Researcher: An arginine on a target helix sits where both helices of our 64-residue minibinder meet it. The target is tetratricopeptide repeat protein 32, from Gastropoda.

Target sequence: MEDQNEKTFYEAEYLESHGQEKEAFDKYSDFIEQMLSVVKQDDENVNLKIRSKLALAYNNRGYLRYLKVDFDEAIVDYTAGLKFDPKMHFSYYNRGLIHYRLGRFEEAIQDMKKCVKLKPDFEPAQQCLKQSIIDNYNKQHKES

Starting binder: MSGLTGEQKNALIGEAVAKLQRSKSRKERAELKKLINELYAAQAELARRDPGDKFNDEPVREPQ

Computed backbone of the complex, before any changes:
Amino acid sequence: MEDQNEKTFYEAEYLESHGQEKEAFDKYSDFIEQMLSVVKQDDENVNLKIRSKLALAYNNRGYLRYLKVDFDEAIVDYTAGLKFDPKMHFSYYNRGLIHYRLGRFEEAIQDMKKCVKLKPDFEPAQQCLKQSIIDNYNKQHKES
Amino acid sequence: MSGLTGEQKNALIGEAVAKLQRSKSRKERAELKKLINELYAAQAELARRDPGDKFNDEPVREPQ
């Protein structure tokens, strides 16, 4: 059962890495549904490993939704993943990036600050943080 | 893409997203989503060819 669940996750990664985005999306979704049931019922020690994989599956499905420009759905997935692993710096970055693209600069700043705090040398988050601050100022202080 | 910087691509994506947020047409929304996706691909290619471009907009997947 644990072996079968891990196989589903790795199959999703394999499909995604080989350009099979729809199939990968379906596999991540199957994994998430199965693991949510298991996390509810299992021992806390087993749940730590499952929670880590579940967090990654949410992040990876969120990325596929981002590619399809399903921004609200991607934010939901990144947020769910962060509930299971609050230290995934890349999920804060990914969610913050979507907020930035939606013109939600204050939300982007908050997510990018969290990402930078968790991984200070992660240059993409530093760059997006700087740009989000600039764009937030320009949005609030329209100058001609 | 011919000479566009990451900053220029980001601005184009921002404009396309703004139009998408205001669009009510199912057809126009599909066209804008396709355009945004194509700009994603062009931006990722620029980042690989010029890693010094500081405005990298691709989401990150962290392998374990």

Modeller: That is target R101, touched by binder N10 and I13 from helix 1 and Y40 and Q43 from helix 2. The binder's tail loop runs across target L97, Y93 and F90. Every structure and binding effect here is a computational judgement of a predicted interface, not a measurement. We compare each mutant with the parent, the best design so far.

Researcher: Binder K33 forms a salt bridge with target D70, Y40 lies against target Y66, L67 and R101, and E58's backbone hydrogen-bonds to target Y93. Suppose K33E+Y40M+E58L were introduced. What would happen to binding?

Modeller: It would probably weaken. No reliable pose emerges. Placing a negative charge beside target D70 is one suspect, but the three mutations aren't separated.

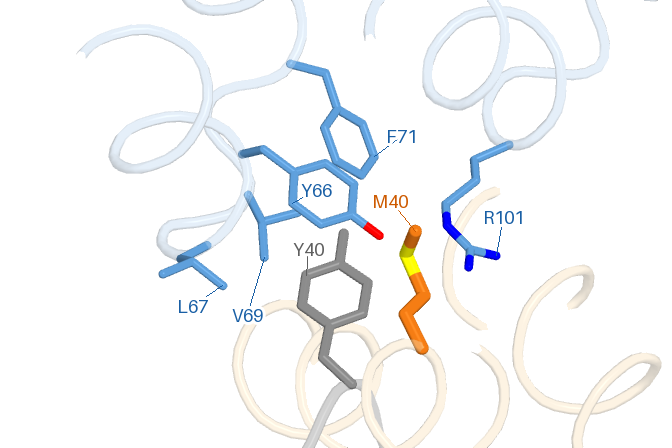
Y40M overlaid on the parent's pose near target Y66, L67 and R101, with the old side chain gray, the new orange and target residues blue. These views use one predicted model apiece and draw its polar contacts as dashes; the description keeps to bonds found in a majority of the models.

Researcher: In helix 2, binder N37 hydrogen-bonds to the backbone of target L67. Is N37W going to bind worse?

Modeller: Yes, it is predicted to. Its placement is uncertain, though the bulky indole may fit poorly against that backbone.

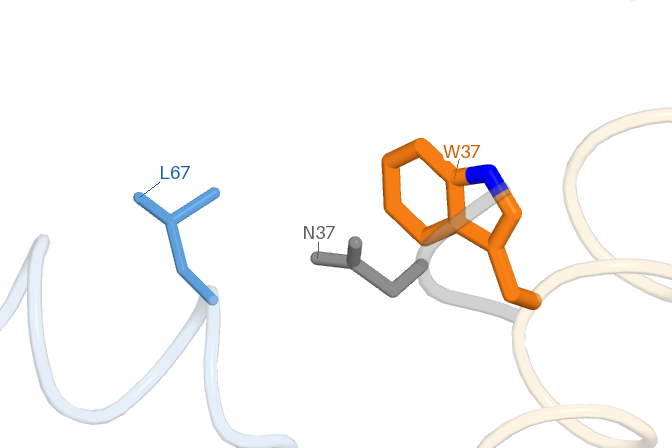
N37W beside target L67.

Researcher: Binder G14, in helix 1, has no steady contact, while E58 has its backbone bond to target Y93. If G14F+E58R were built, would it beat the parent?

Modeller: Most likely, by a large predicted margin, and it becomes the parent. F14 nestles against target Y100, R101 and F105, while R58 keeps the backbone bond. Binder F55 gains target C128 and binder P63 gains target F90. Burying a ring where there was no side chain plausibly explains the gain, although neither mutation appears alone.

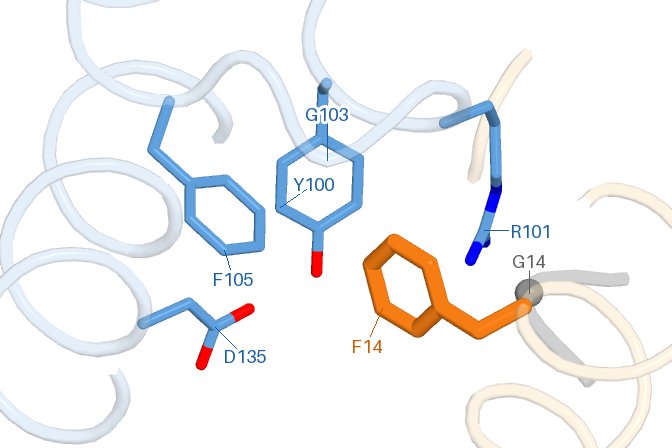
G14F among target Y100, R101 and F105.

Researcher: Binder F14 occupies that patch, Y40 now only grazes target Y66, F71 and R101, and loop residue F55 rests on target Y100 and C128. How does F14R+Y40L+F55R change binding?

Modeller: It sharply erodes predicted binding. The pose changes: R14 retains only target Y100, and R55 forms a salt bridge with target D85. L40 packs more fully, but apparently cannot make up for the lost aromatic contacts.

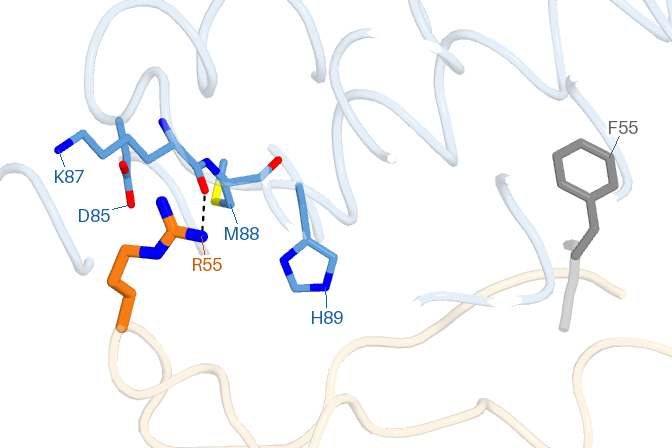
F55R near target D85 and K87, with the parent overlaid on the mutant's pose.

Researcher: True or false: F14P, replacing the ring against target Y100, R101 and F105, binds less tightly than the parent.

Modeller: True, far less tightly in the prediction, with no dependable pose. Proline removes the ring and probably distorts helix 1 too.

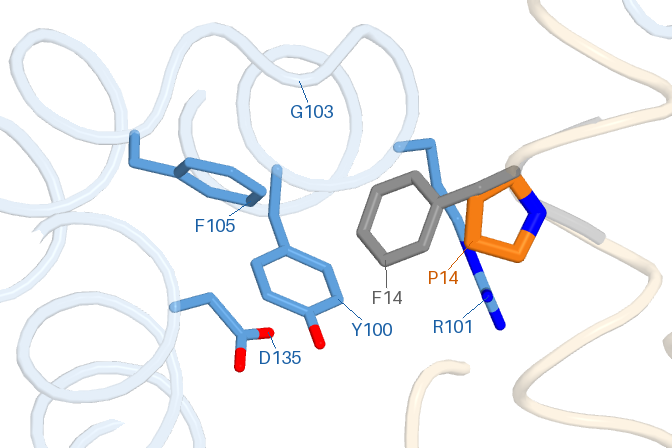
F14P near target Y100, R101 and F105.

Researcher: In helix 1, binder N10 hydrogen-bonds to target Y100 and R101, and binder Q21 touches target L102. Would N10H+Q21K strengthen the grip?

Modeller: No, the modelled grip is much weaker, and the geometry is unresolved. Histidine may fail to reproduce asparagine's hydrogen bonds, but Q21K could also contribute.

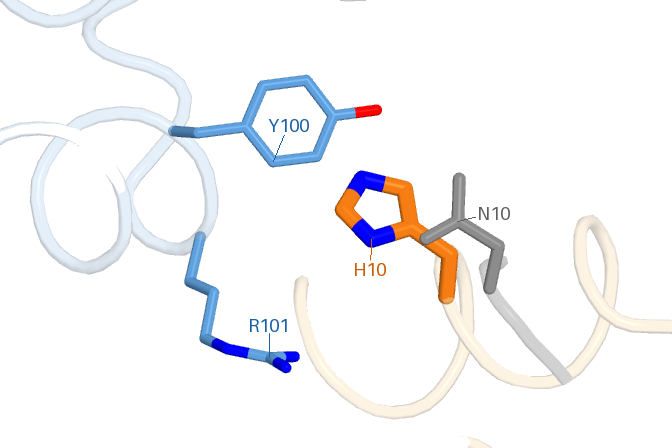
N10H beside target Y100 and R101.

Researcher: Suppose N37R replaces the asparagine bonded to target L67's backbone. What happens?

Modeller: Probably little change in binding, so the parent stays. R37 leans on target V69 instead, and binder Y40 gains target F71, perhaps offsetting the lost bond.

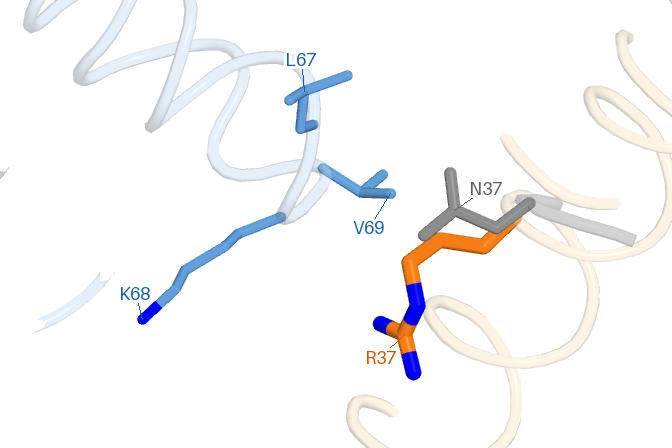
N37R near target L67, K68 and V69.

Researcher: In the tail, binder E62 touches target F90 and sits near the like-charged target E13. Is E62R going to bind worse?

Modeller: No, about equally by prediction, and it isn't kept. R62 forms a salt bridge with target E13 and contacts target L56 and F90. Those favorable-looking contacts don't explain the tie.

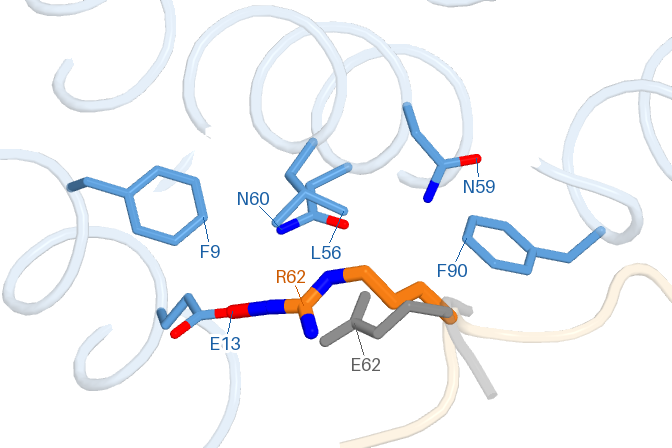
E62R near target E13, L56 and F90.

Researcher: Binder loop residue D57 forms a salt bridge with target R101. If built, would D57R beat the parent?

Modeller: Probably not; they are computed to be even, so D57 stays. R57 lies along target L97, C128 and Q131, and its backbone bonds to target R101. That packing may compensate for losing the salt bridge and some helix contacts with target Y100.

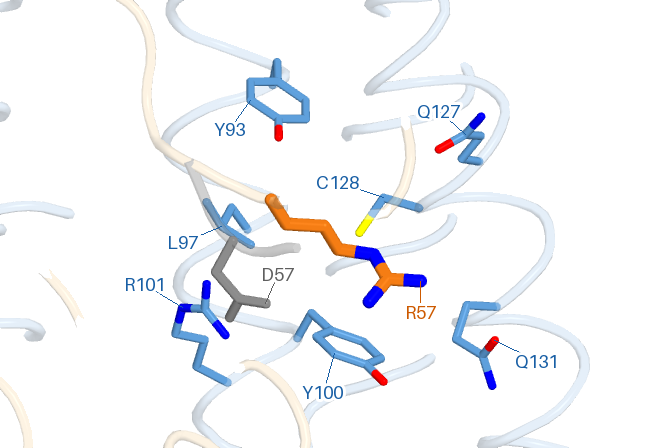
D57R among target L97, R101, C128 and Q131.

Researcher: Binder L20, in helix 1, brushes target V69, and loop residue K54 brushes target Q127. What does L20P+K54Y do to binding?

Modeller: It is expected to erode it severely. The binder has no clear placement. Since both original contacts are marginal, I suspect proline disrupts the helix, though K54Y isn't cleared.

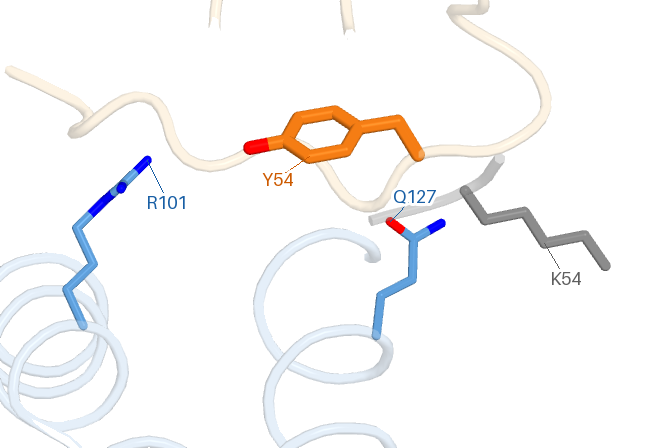
K54Y near target R101 and Q127.

Researcher: Binder Q43, in helix 2, now only just reaches target R101. True or false: Q43H binds less tightly.

Modeller: False; predicted binding is roughly equal, and Q43 stays. Histidine also just skims target R101, so the exchange seems to cost little.

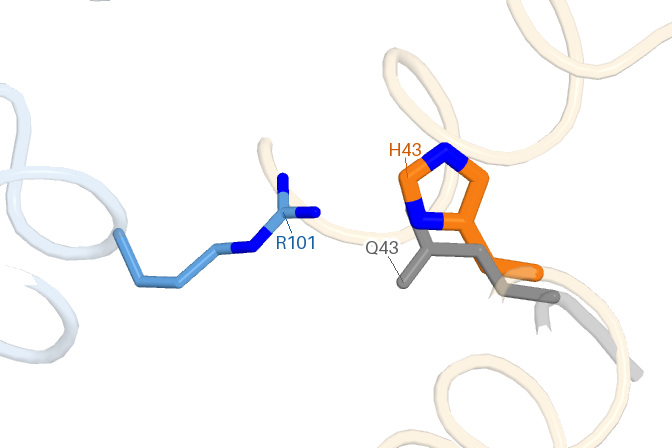
Q43H beside target R101.

Researcher: Would F14L strengthen the grip where the binder's phenylalanine meets target Y100, R101 and F105?

Modeller: No, it greatly weakens the predicted grip, leaving no trustworthy pose. Leucine is hydrophobic and suits helices, so this single mutation suggests the patch needs phenylalanine's size and flat face.

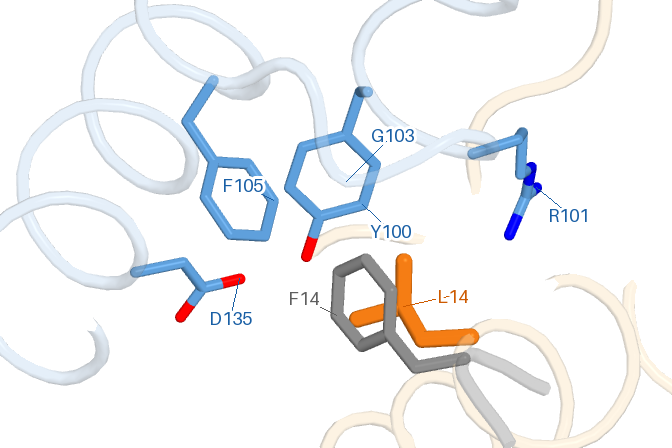
F14L near target Y100, R101 and F105.

Researcher: Binder N10 bonds to target Y100 and R101, L20 grazes target V69, and R58's backbone bonds to target Y93. Suppose we introduce N10M+L20V+R58K?

Modeller: Binding would probably weaken a great deal. With the pose uncertain, I can only infer why: methionine lacks asparagine's hydrogen-bonding amide, and valine favors helices less than leucine does.

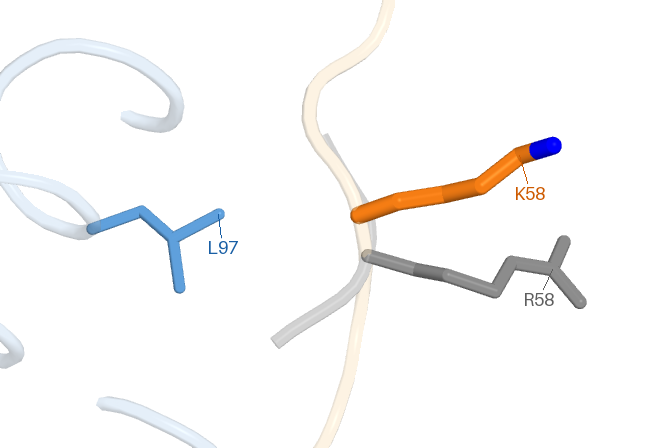
R58K beside target L97.

Researcher: Binder I13 rests on target R101, F55 on target Y100 and C128, and E62 on target F90. Is I13Q+F55V+E62Y going to bind worse?

Modeller: Yes, far worse, as modelled. Q13 hydrogen-bonds to target R101, and V55 and Y62 both keep packing. However, target R101 loses a hydrogen bond from binder N10 and its salt bridge with binder D57. Disturbing that network may outweigh the new contacts.

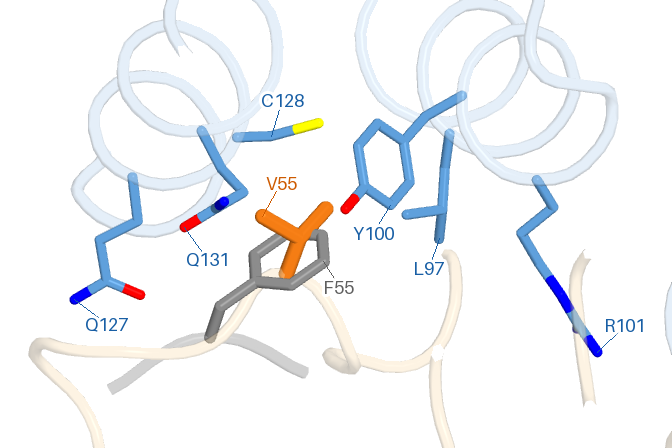
F55V near target Y100, C128 and Q131.

Researcher: F14Y+L20F+F55W enlarges the binder residues facing target F105, V69 and C128, respectively. Would it beat the parent?

Modeller: Probably not; it is predicted to fall far short. No convincing arrangement appears. Crowding is possible, as is an awkwardly buried tyrosine hydroxyl, but no mutation can be singled out.

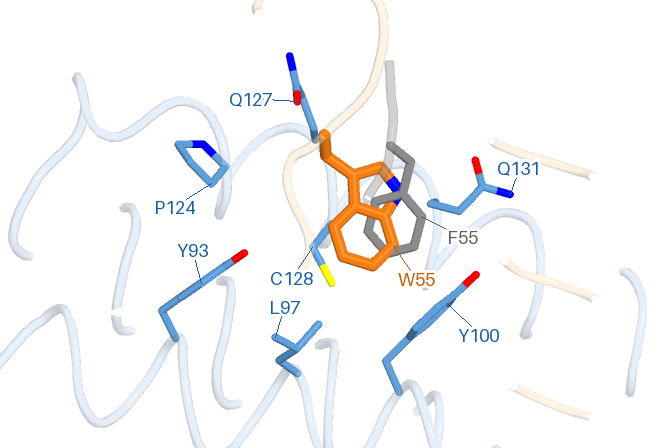
F55W near target Y100, C128 and Q131.

Researcher: In helix 2, binder K33 lies against target V69 and pairs with target D70. Briefly, how does K33S change binding?

Modeller: It heavily erodes computed binding and leaves the pose in doubt. Serine offers neither lysine's reach nor its charge. That likely explanation also fits the earlier mutant containing K33E.

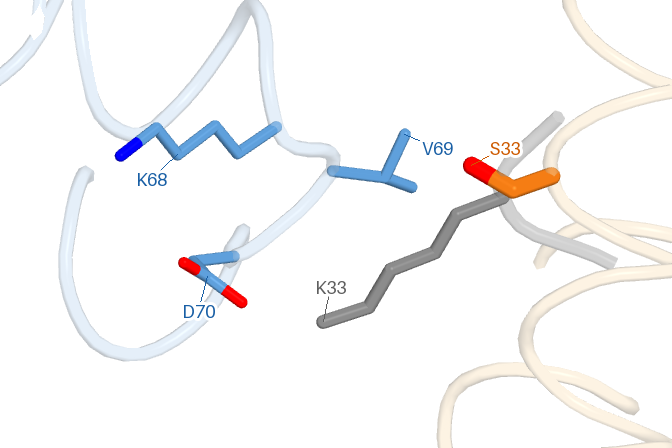
K33S beside target V69 and D70.

Researcher: Binder I36, in helix 2, touches target V69, N37 bonds to target L67's backbone, and R58's backbone bonds to target Y93. True or false: I36V+N37R+R58K binds less tightly.

Modeller: False; it is predicted to bind more tightly and becomes the parent. V36 and R37 both meet target V69, K58 lightly touches target Y93 and L97, and binder Y40 gains target F71. N37R alone is neutral, so the gain presumably involves the other mutations or the combination. The contacts don't settle which.

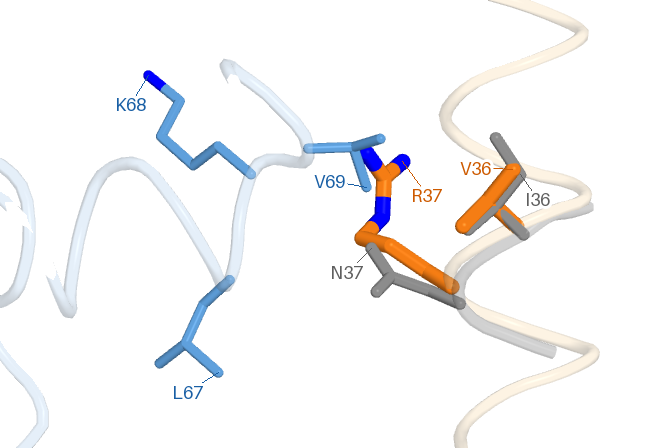
N37R and I36V near target L67, K68 and V69.

Researcher: Binder D57 still has its salt bridge with target R101. Would D57F strengthen the grip?

Modeller: Yes, predicted binding strengthens, and F57 is carried forward. Its ring settles among target L97, Y100, Q127, C128 and Q131, with its backbone bonded to target R101. Binder N10 regains its bond to target Y100, and binder Q43 bonds to target R101. Arginine reaches much the same surface yet only ties, suggesting an uncharged ring fills it better.

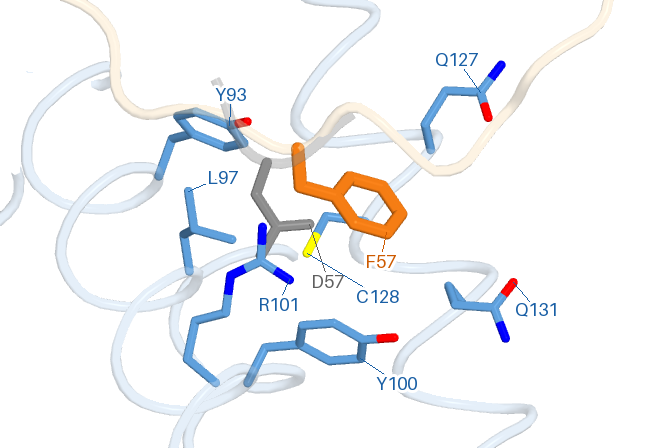
D57F among target L97, Y100, Q127, C128 and Q131.

Researcher: Binder Q43 has that bond to target R101, while tail residue R61 pairs with target E13 and E16 and rests on target Y63. Suppose Q43W+R61Q were introduced?

Modeller: Binding would probably weaken. W43 lies against target R101 without the hydrogen bond. Q61 keeps target Y63 and hydrogen-bonds to target E16, but the salt bridges vanish. Either loss could be responsible.

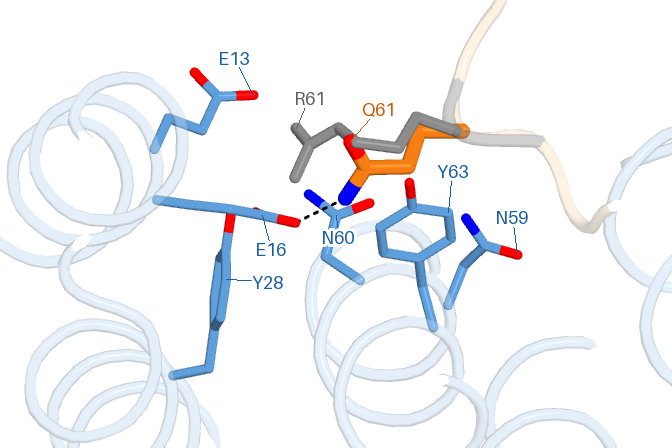
R61Q near target E13, E16 and Y63.

Researcher: Which design comes out best overall?

Modeller: The one carrying G14F+I36V+N37R+D57F+E58K. Its interface is confidently modelled, and its predicted binding is far better than the start's.

Its sequence: MSGLTGEQKNALIFEAVAKLQRSKSRKERAELKKLVRELYAAQAELARRDPGDKFNFKPVREPQ

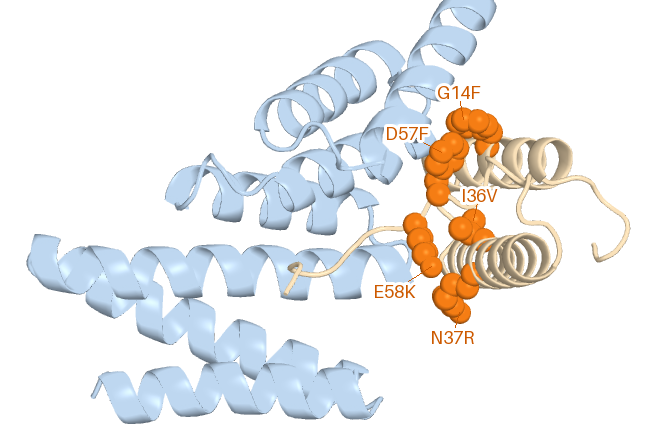
The whole complex, with the target pale blue, the binder pale orange and side chains differing from the start as orange spheres.

Researcher: So what does this target want from a binder?

Modeller: The predictions favor phenylalanine at binder positions 14 and 57, packed around target Y100 and R101, and lysine at 33, reaching target D70. Single mutations support each of these.

Combined mutants suggest, less firmly, keeping binder N10's amide and I13's hydrophobic side chain against target R101, and binder R61's positive charge beside target E13 and E16. In the best model, binder V36 covers target V69, P59 sits on target Y63 and Y66, and V60 meets target F90, Y93 and F122, although positions 59 and 60 are never varied.

The predictions disfavor proline in helix 1, leucine in place of the ring at 14, serine at 33 and tryptophan at 37. An added salt bridge, as at 62, need not improve predicted binding, and an existing one, as at 57, can be worth trading for a well-packed ring.